Biochemist: Our target is a TerB family tellurite resistance protein from Flavobacteriales, or possibly one domain of it. The site is a mostly helical surface together with a loop near the N-terminus.

Target: MEEKELTIRDVIYRDMDAMIMAKLKNDGKISIDDLIDIASYLAAGLFRKRWQQKGELTDGEVNVVLGNIGDFCHEHFGENFTQNDYDKIVKISKLLLQKPTFDDDSQSFFEDILKK

Starting minibinder, 75 residues: PLRITAEEILEILREEFGDSPGYARLVEIVREMRDGGESVLAIQRAVPRELVASPDFTAQDVFAFRDATDDAIFR

Backbone model:
């Protein structure tokens, strides 16, 4: 009857899988740079949704999201996904969140990933 | 609490894809999985797989489904 509560990890893993599949459908391949872009966009979007839901975004919540994204990337790409790659995700996601227009144009960001 | 029901997923499919020639197939998948007792997480993962596999949908449709389900979950 009642649906089981999803964890933030469930949401992240589901979303990462879906976005990677979309890239593969469109291009037939995915690079580490594509992964960084996808992960950064997902993280920024989740930060925005949490802010909208609660009116605040704590450092703990940020760390949980980024940690789970890092876990996903390590699990799926192994040694090809480096600490430098993760650091880029952290930086880019925070920069995206700071832009006034980010949250209103997620389709434009996705189109940039798919330009080929 | 982060929750979404199979019925909410079906409503999202109607709103996002109700005019698509692939809509009926998406609905069939969700209803069969719900009736078969599959978790809502498994259902959510199956929809992008069909969106990717079907020539009736695009990569952008995968993002649309993701955005709509995340909006419902974070309500």
């Amino acid at each position: 009857m009642e649906e089981k509560e999803l964890t933030i990890r469930d949401v992240i893993y589901r979303d990462m899988d879906a976005m990677i599949m979309a890239k593969l459908k469109n291009d037939g391949k995915i690079s580490i740079d594509d992964l960084i872009d996808i992960a950064s966009y997902l993280a920024a979007g989740l930060f925005r949704k949490r802010w909208q839901q609660k009116g605040e975004l704590t450092d703990g919540e940020v760390n949980v999201v980024l940690g789970n994204i890092g876990d996903f990337c390590h699990e799926h790409f192994g040694e090809n996904f480096t600490q430098n790659d993760y650091d880029k995700i952290v930086k880019i996601s925070k920069l995206l969140l700071q832009k006034p227009t980010f949250d209103d144009d997620s389709q434009s960001f996705f189109e940039d990933i798919l330009k080929k | 609490p982060l929750r979404i029901t199979a019925e909410e997923i079906l409503e999202i499919l109607r709103e996002e894809f109700g005019d698509s020639p692939g809509y009926a197939r998406l609905v069939e998948i969700v209803r069969e999985m719900r009736d078969g007792g599959e978790s809502v997480l498994a259902i959510q993962r199956a929809v992008p797989r069909e969106l990717v596999a079907s020539p009736d949908f695009t990569a952008q449709d995968v993002f649309a489904f993701r955005d709509a389900t995340d909006d419902a979950i974070f309500r």

Structural biologist: All the structures and binding effects we discuss are computed, not measured.

Biochemist: Round one makes the binder edits V52I/Q60R/I73G. V52 touches target M21 and K25, Q60 meets target F110, and I73 meets target L6. What happens?

Structural biologist: Predicted affinity decreases sharply. The binder shifts, I52 moves toward target A18 and A22, R60 finds no stable partner, and G73 only grazes the target. No single edit can be blamed, and the start remains our baseline.

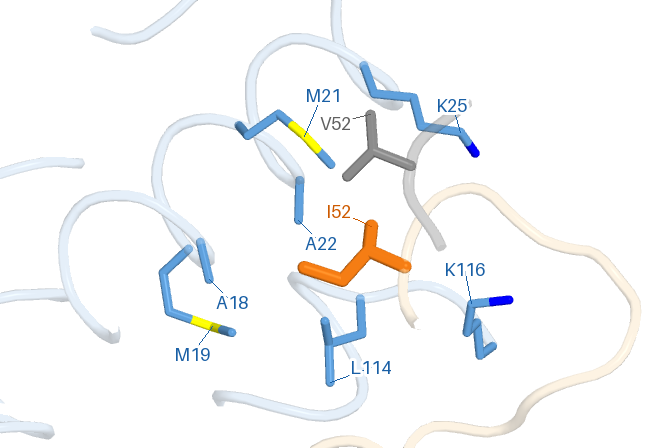
V52I near target A18, M21 and A22, with the old side chain gray, the new orange and target residues blue. Here and below, any dashes link polar atoms that lie close in one sampled model; some don't hold up in repeat predictions, and the text doesn't count them.

Biochemist: What about V52D alone? That valine also hydrogen-bonds to target K25 through its backbone.

Structural biologist: It scores far below the baseline, with no reliable placement on the target. A carboxylate probably suits the nonpolar side chain of target M21 poorly.

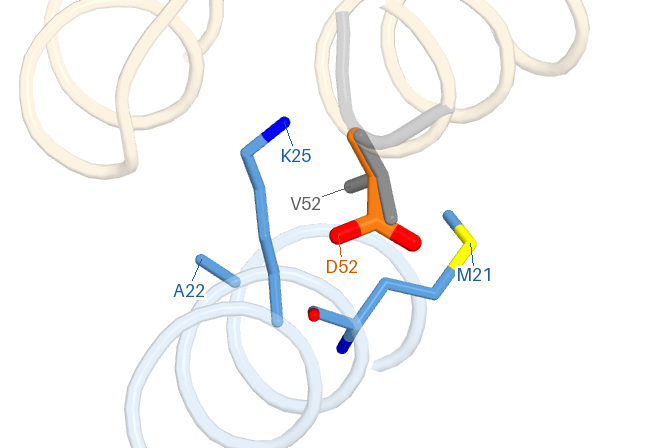
V52D overlaid on the earlier pose, beside target M21, A22 and K25.

Biochemist: Next is R3Y/A59M. R3, in the opening loop, lies against target E5, and A59, in helix 4, against target A22 and N26.

Structural biologist: That brings a large predicted loss and no convincing complex. Methionine may overfill the space alanine occupies, though the tyrosine could contribute.

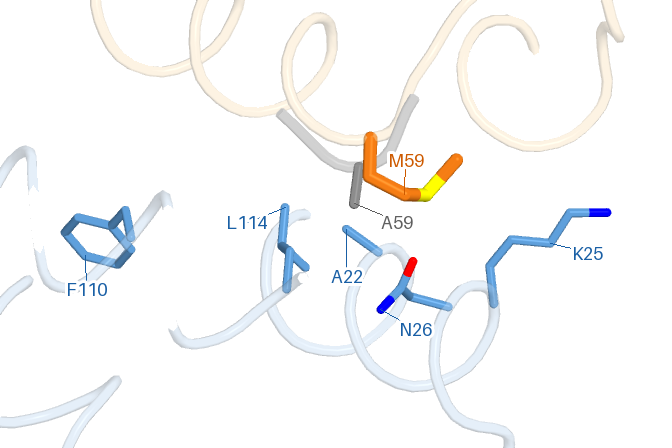
A59M near target A22, N26 and F110.

Biochemist: And Q60F/D70P, both in helix 4? Q60 touches target F110, while D70 forms a salt bridge with target R14, near target D15 and K49.

Structural biologist: Computed binding goes far down, and the pose is uncertain. Proline lacks the backbone NH that helices rely on, making it a suspect, but its effect isn't isolated.

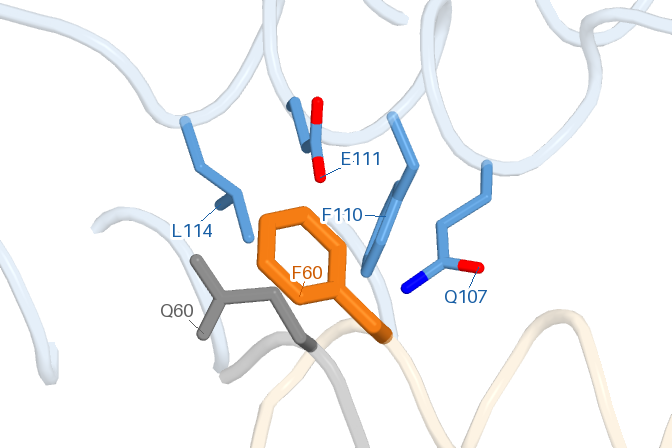
Q60F near target Q107, F110 and L114.

Biochemist: How does Q44K/R66E/R75A fare? Q44 hydrogen-bonds to target R14, R66 pairs with target D15, and the R75 backbone bonds to target Q53.

Structural biologist: It is predicted to bind much more weakly, with no dependable pose. Repulsion is plausible, since lysine would face target R14 and glutamate target D15.

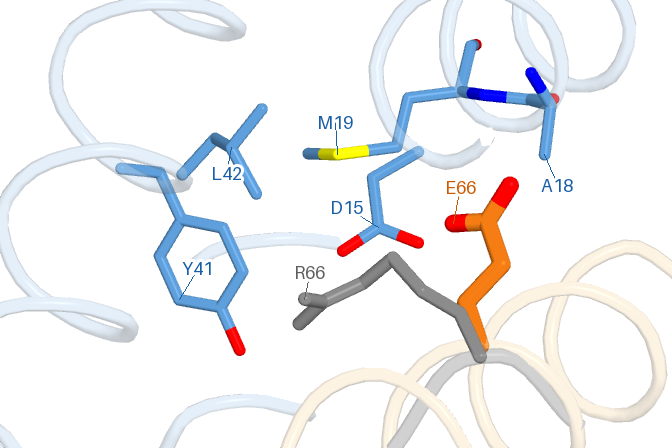
R66E overlaid on the earlier pose, near target D15 and M19.

Biochemist: Then I4V/R49L/F63E. I4 skims the target's loop, R49 touches target M21, and F63 rests against target M19, A22 and F110.

Structural biologist: The predicted loss is large, and the placement unresolved. Trading an aromatic ring for a charge in that hydrophobic patch seems costly, although three edits are entangled.

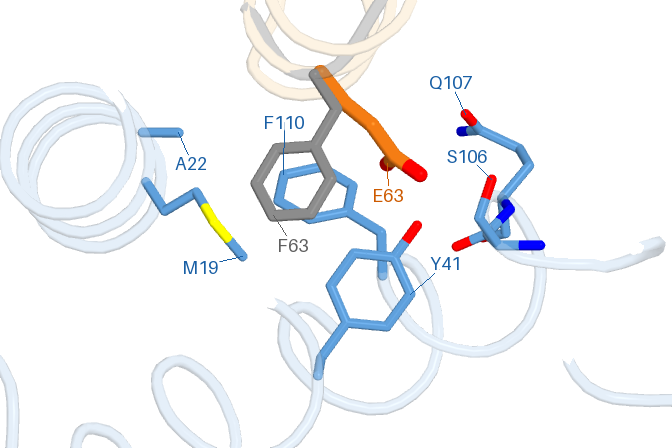
F63E superimposed on the earlier pose, among target M19, A22 and F110.

Biochemist: What of I4K/Q60I/R66K? I4 grazes target E3 and L6, Q60 meets target F110, and R66 lies along target D15 and M19.

Structural biologist: This scores far below the baseline. There is no trustworthy pose, so contacts can't explain why.

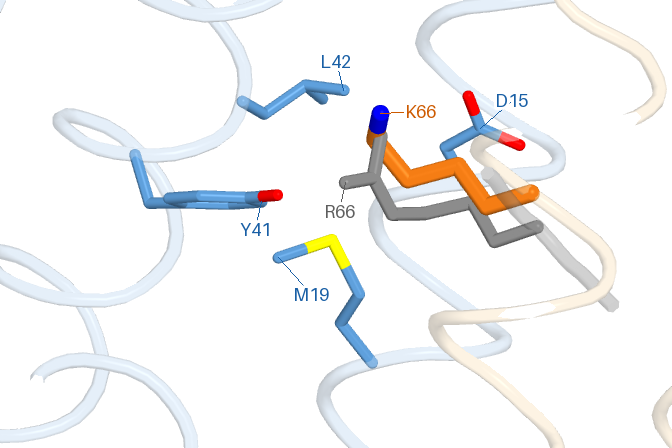
R66K near target D15, M19 and L42.

Biochemist: Round eight is L2I. This loop residue touches target L6 and I8 and pairs backbone to backbone with the former.

Structural biologist: Predicted affinity decreases greatly. Yet I2 keeps those interactions and adds target V11. Binder Q60 loses target F110, but the contacts don't account for so large a drop.

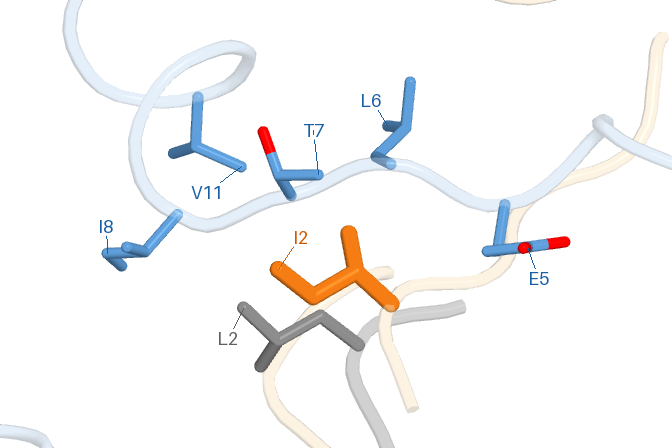
L2I beside target L6, I8 and V11.

Biochemist: And D70N? The aspartate pairs with target R14, touches target K49 and sits close to target D15.

Structural biologist: It is predicted to bind more tightly and becomes the baseline. N70 hydrogen-bonds to both target R14 and D15. The neutral amide probably relieves repulsion between the acids while keeping a similar shape.

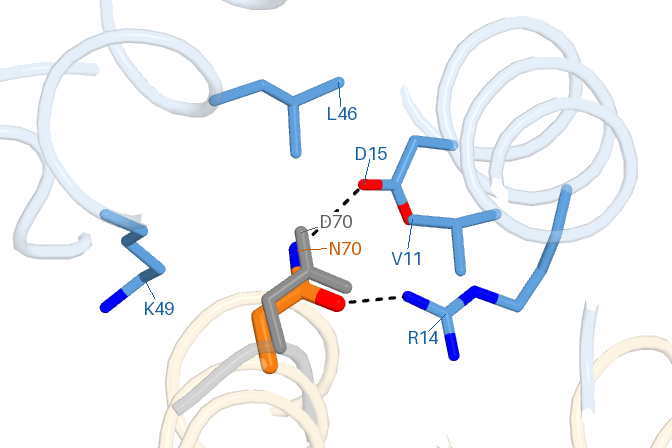
D70N among target R14, D15 and K49.

Biochemist: On that baseline, what does I73R do? The isoleucine, late in helix 4, leans on target L6.

Structural biologist: Computed binding goes down steeply, leaving no well-defined complex. That nonpolar contact probably tolerates a long, charged side chain poorly.

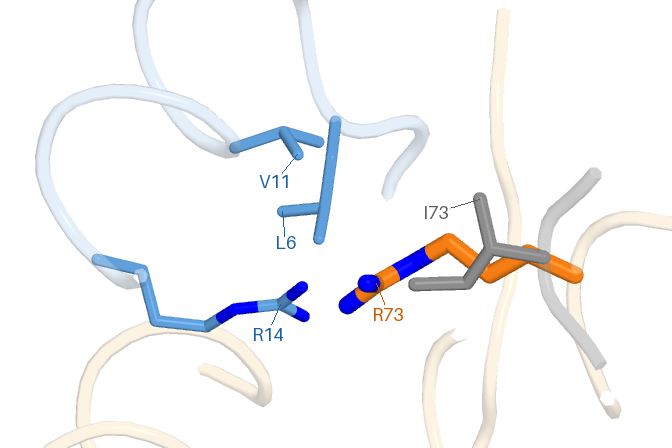
I73R near target L6, V11 and R14.

Biochemist: Now R66M, replacing the arginine that forms a salt bridge with target D15 and touches target M19.

Structural biologist: Predicted affinity is about unchanged, so the baseline keeps arginine. M66 touches both residues plus target F110, and binder D67 gains a salt bridge to target K49. These contacts may offset the lost charge pair.

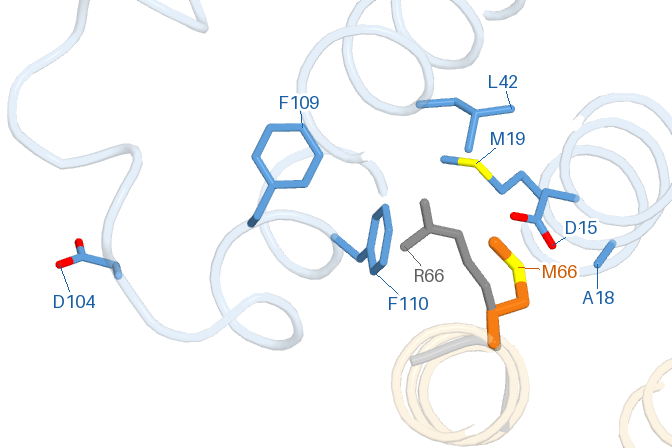
R66M near target D15, M19 and F110.

Biochemist: What about Q44L/D67G? Q44, in helix 3, hydrogen-bonds to target R14, and D67, in helix 4, touches target D105.

Structural biologist: That is a predicted gain, and both edits carry forward. L44 lies against target R14, which now hydrogen-bonds to binder T69, while G67 just brushes target S106. Leucine packing or removal of an acid beside another acid could be responsible.

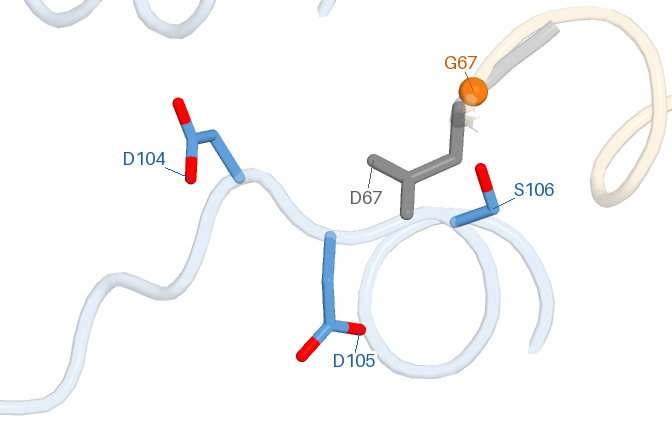
D67G beside target D104, D105 and S106.

Biochemist: Then L44E, changing the leucine that rests on target R14?

Structural biologist: It scores far below the baseline, even though E44 forms a salt bridge with that arginine. Stripping water from the carboxylate may cost more than the pairing returns. Glutamine and leucine both avoid putting a charge here.

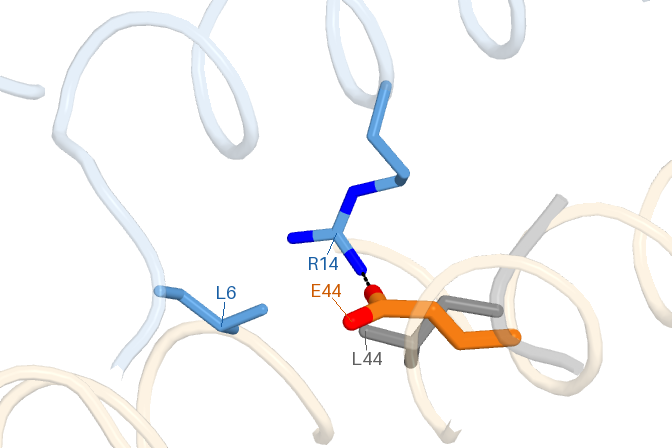
L44E near target L6 and R14.

Biochemist: Next comes E32R/P48D/R66M. E32, in helix 2, has no lasting target contact. P48, in helix 3, touches target A18, and R66 meets target D15, M19 and F109.

Structural biologist: Computed binding goes up, and all three join the baseline. D48 forms a salt bridge with target R14, M66 contacts target D15, M19 and L42, and R32 stays off the interface. Since R66M alone was neutral earlier, D48 is an appealing explanation, but it isn't tested separately.

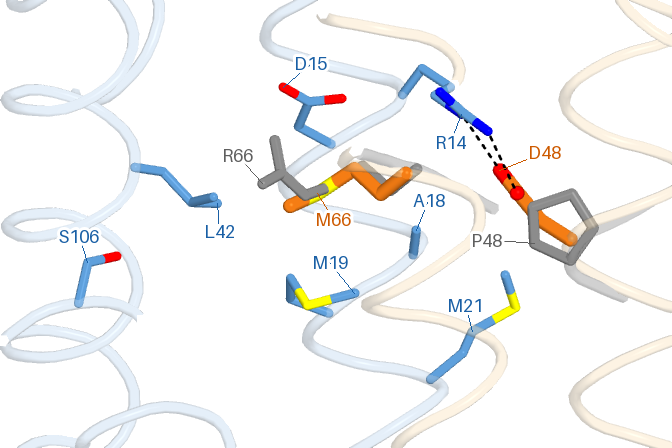
R66M and P48D near target R14, D15, M19 and L42.

Biochemist: And L41T/D48E? L41, in helix 3, touches target L6 and D10, and D48 pairs with target R14.

Structural biologist: Predicted affinity decreases. E48 keeps the salt bridge, but T41 scarcely reaches target L6. Lost packing is the likely cause, though the longer acid may matter too.

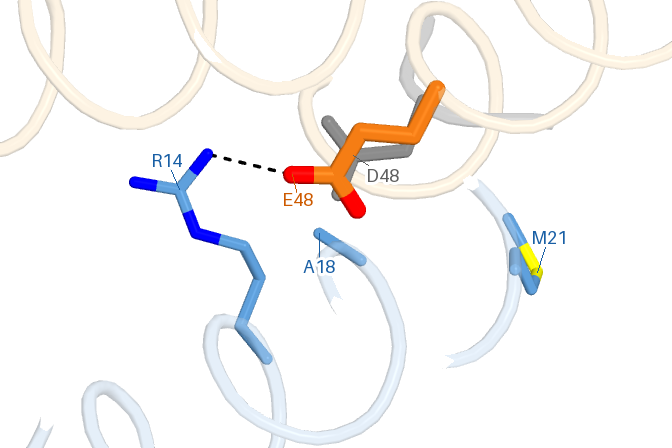
D48E near target R14, A18 and M21.

Biochemist: How about R3Y/I4K? R3 now forms a salt bridge with target E5, while I4 lightly contacts target E3 and L6.

Structural biologist: The variant is predicted to bind more weakly. Both new residues only skim the target's acidic loop, suggesting that lysine doesn't replace the charge pair lost next door.

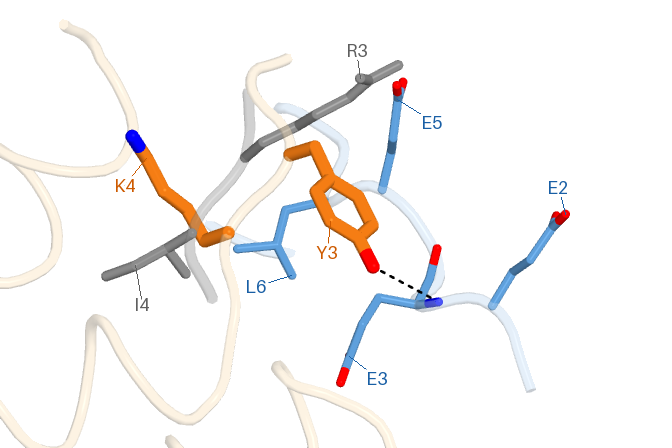
R3Y and I4K beside target E3, E5 and L6.

Biochemist: And A6I/V52M/F74L? A6 grazes target E3, V52 touches target M21 and K25, and F74 nestles among target I8, V11, L46, K49 and R50.

Structural biologist: It gives a predicted loss. I6 has no stable partner, M52 adds target L24, and L74 retains only target K49 from that cluster, plus a backbone bond to target Q53. Leucine probably underfills the ring's pocket, though the other edits may contribute.

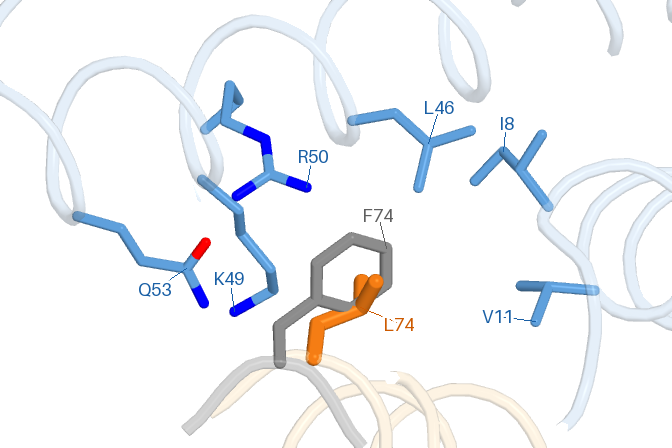
F74L among target I8, V11, L46 and K49.

Biochemist: Which design comes out best overall?

Structural biologist: The one carrying E32R/Q44L/P48D/R66M/D67G/D70N. It is predicted to bind much more tightly than the start, with a confidently modelled interface.

Its sequence: PLRITAEEILEILREEFGDSPGYARLVEIVRRMRDGGESVLAILRAVDRELVASPDFTAQDVFAFMGATNDAIFR

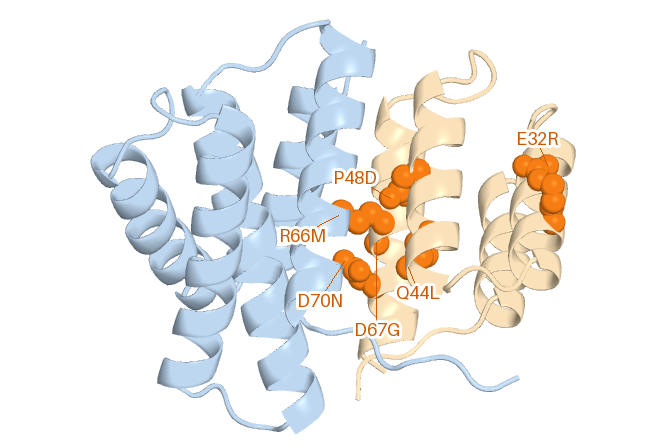
The final complex, with the target pale blue, the binder pale orange and side chains that differ from the start as orange spheres.

Biochemist: So what does this target want from a binder?

Structural biologist: The predictions favor a largely nonpolar face on helix 4: small A59 beside target A22, aromatic F63 against target M19 and F110, I73 on target L6, and aromatic F74 in its pocket. Binder position 66 accepts methionine or arginine, and position 70 prefers a neutral amide beside target D15, the only gain traced to a single edit.

On helix 3, they favor leucines at 41 and 44, aspartate at 48 facing target R14, and valine at 52 against target M21, though much of that evidence comes from combined edits. In the binder's opening loop, they favor keeping L2 along target L6 and R3 paired with target E5. They argue against acids at binder positions 44 and 52, arginine at 73 and isoleucine at 2, and less certainly against bulk at 59, acids at 63 or 66, and proline at 70.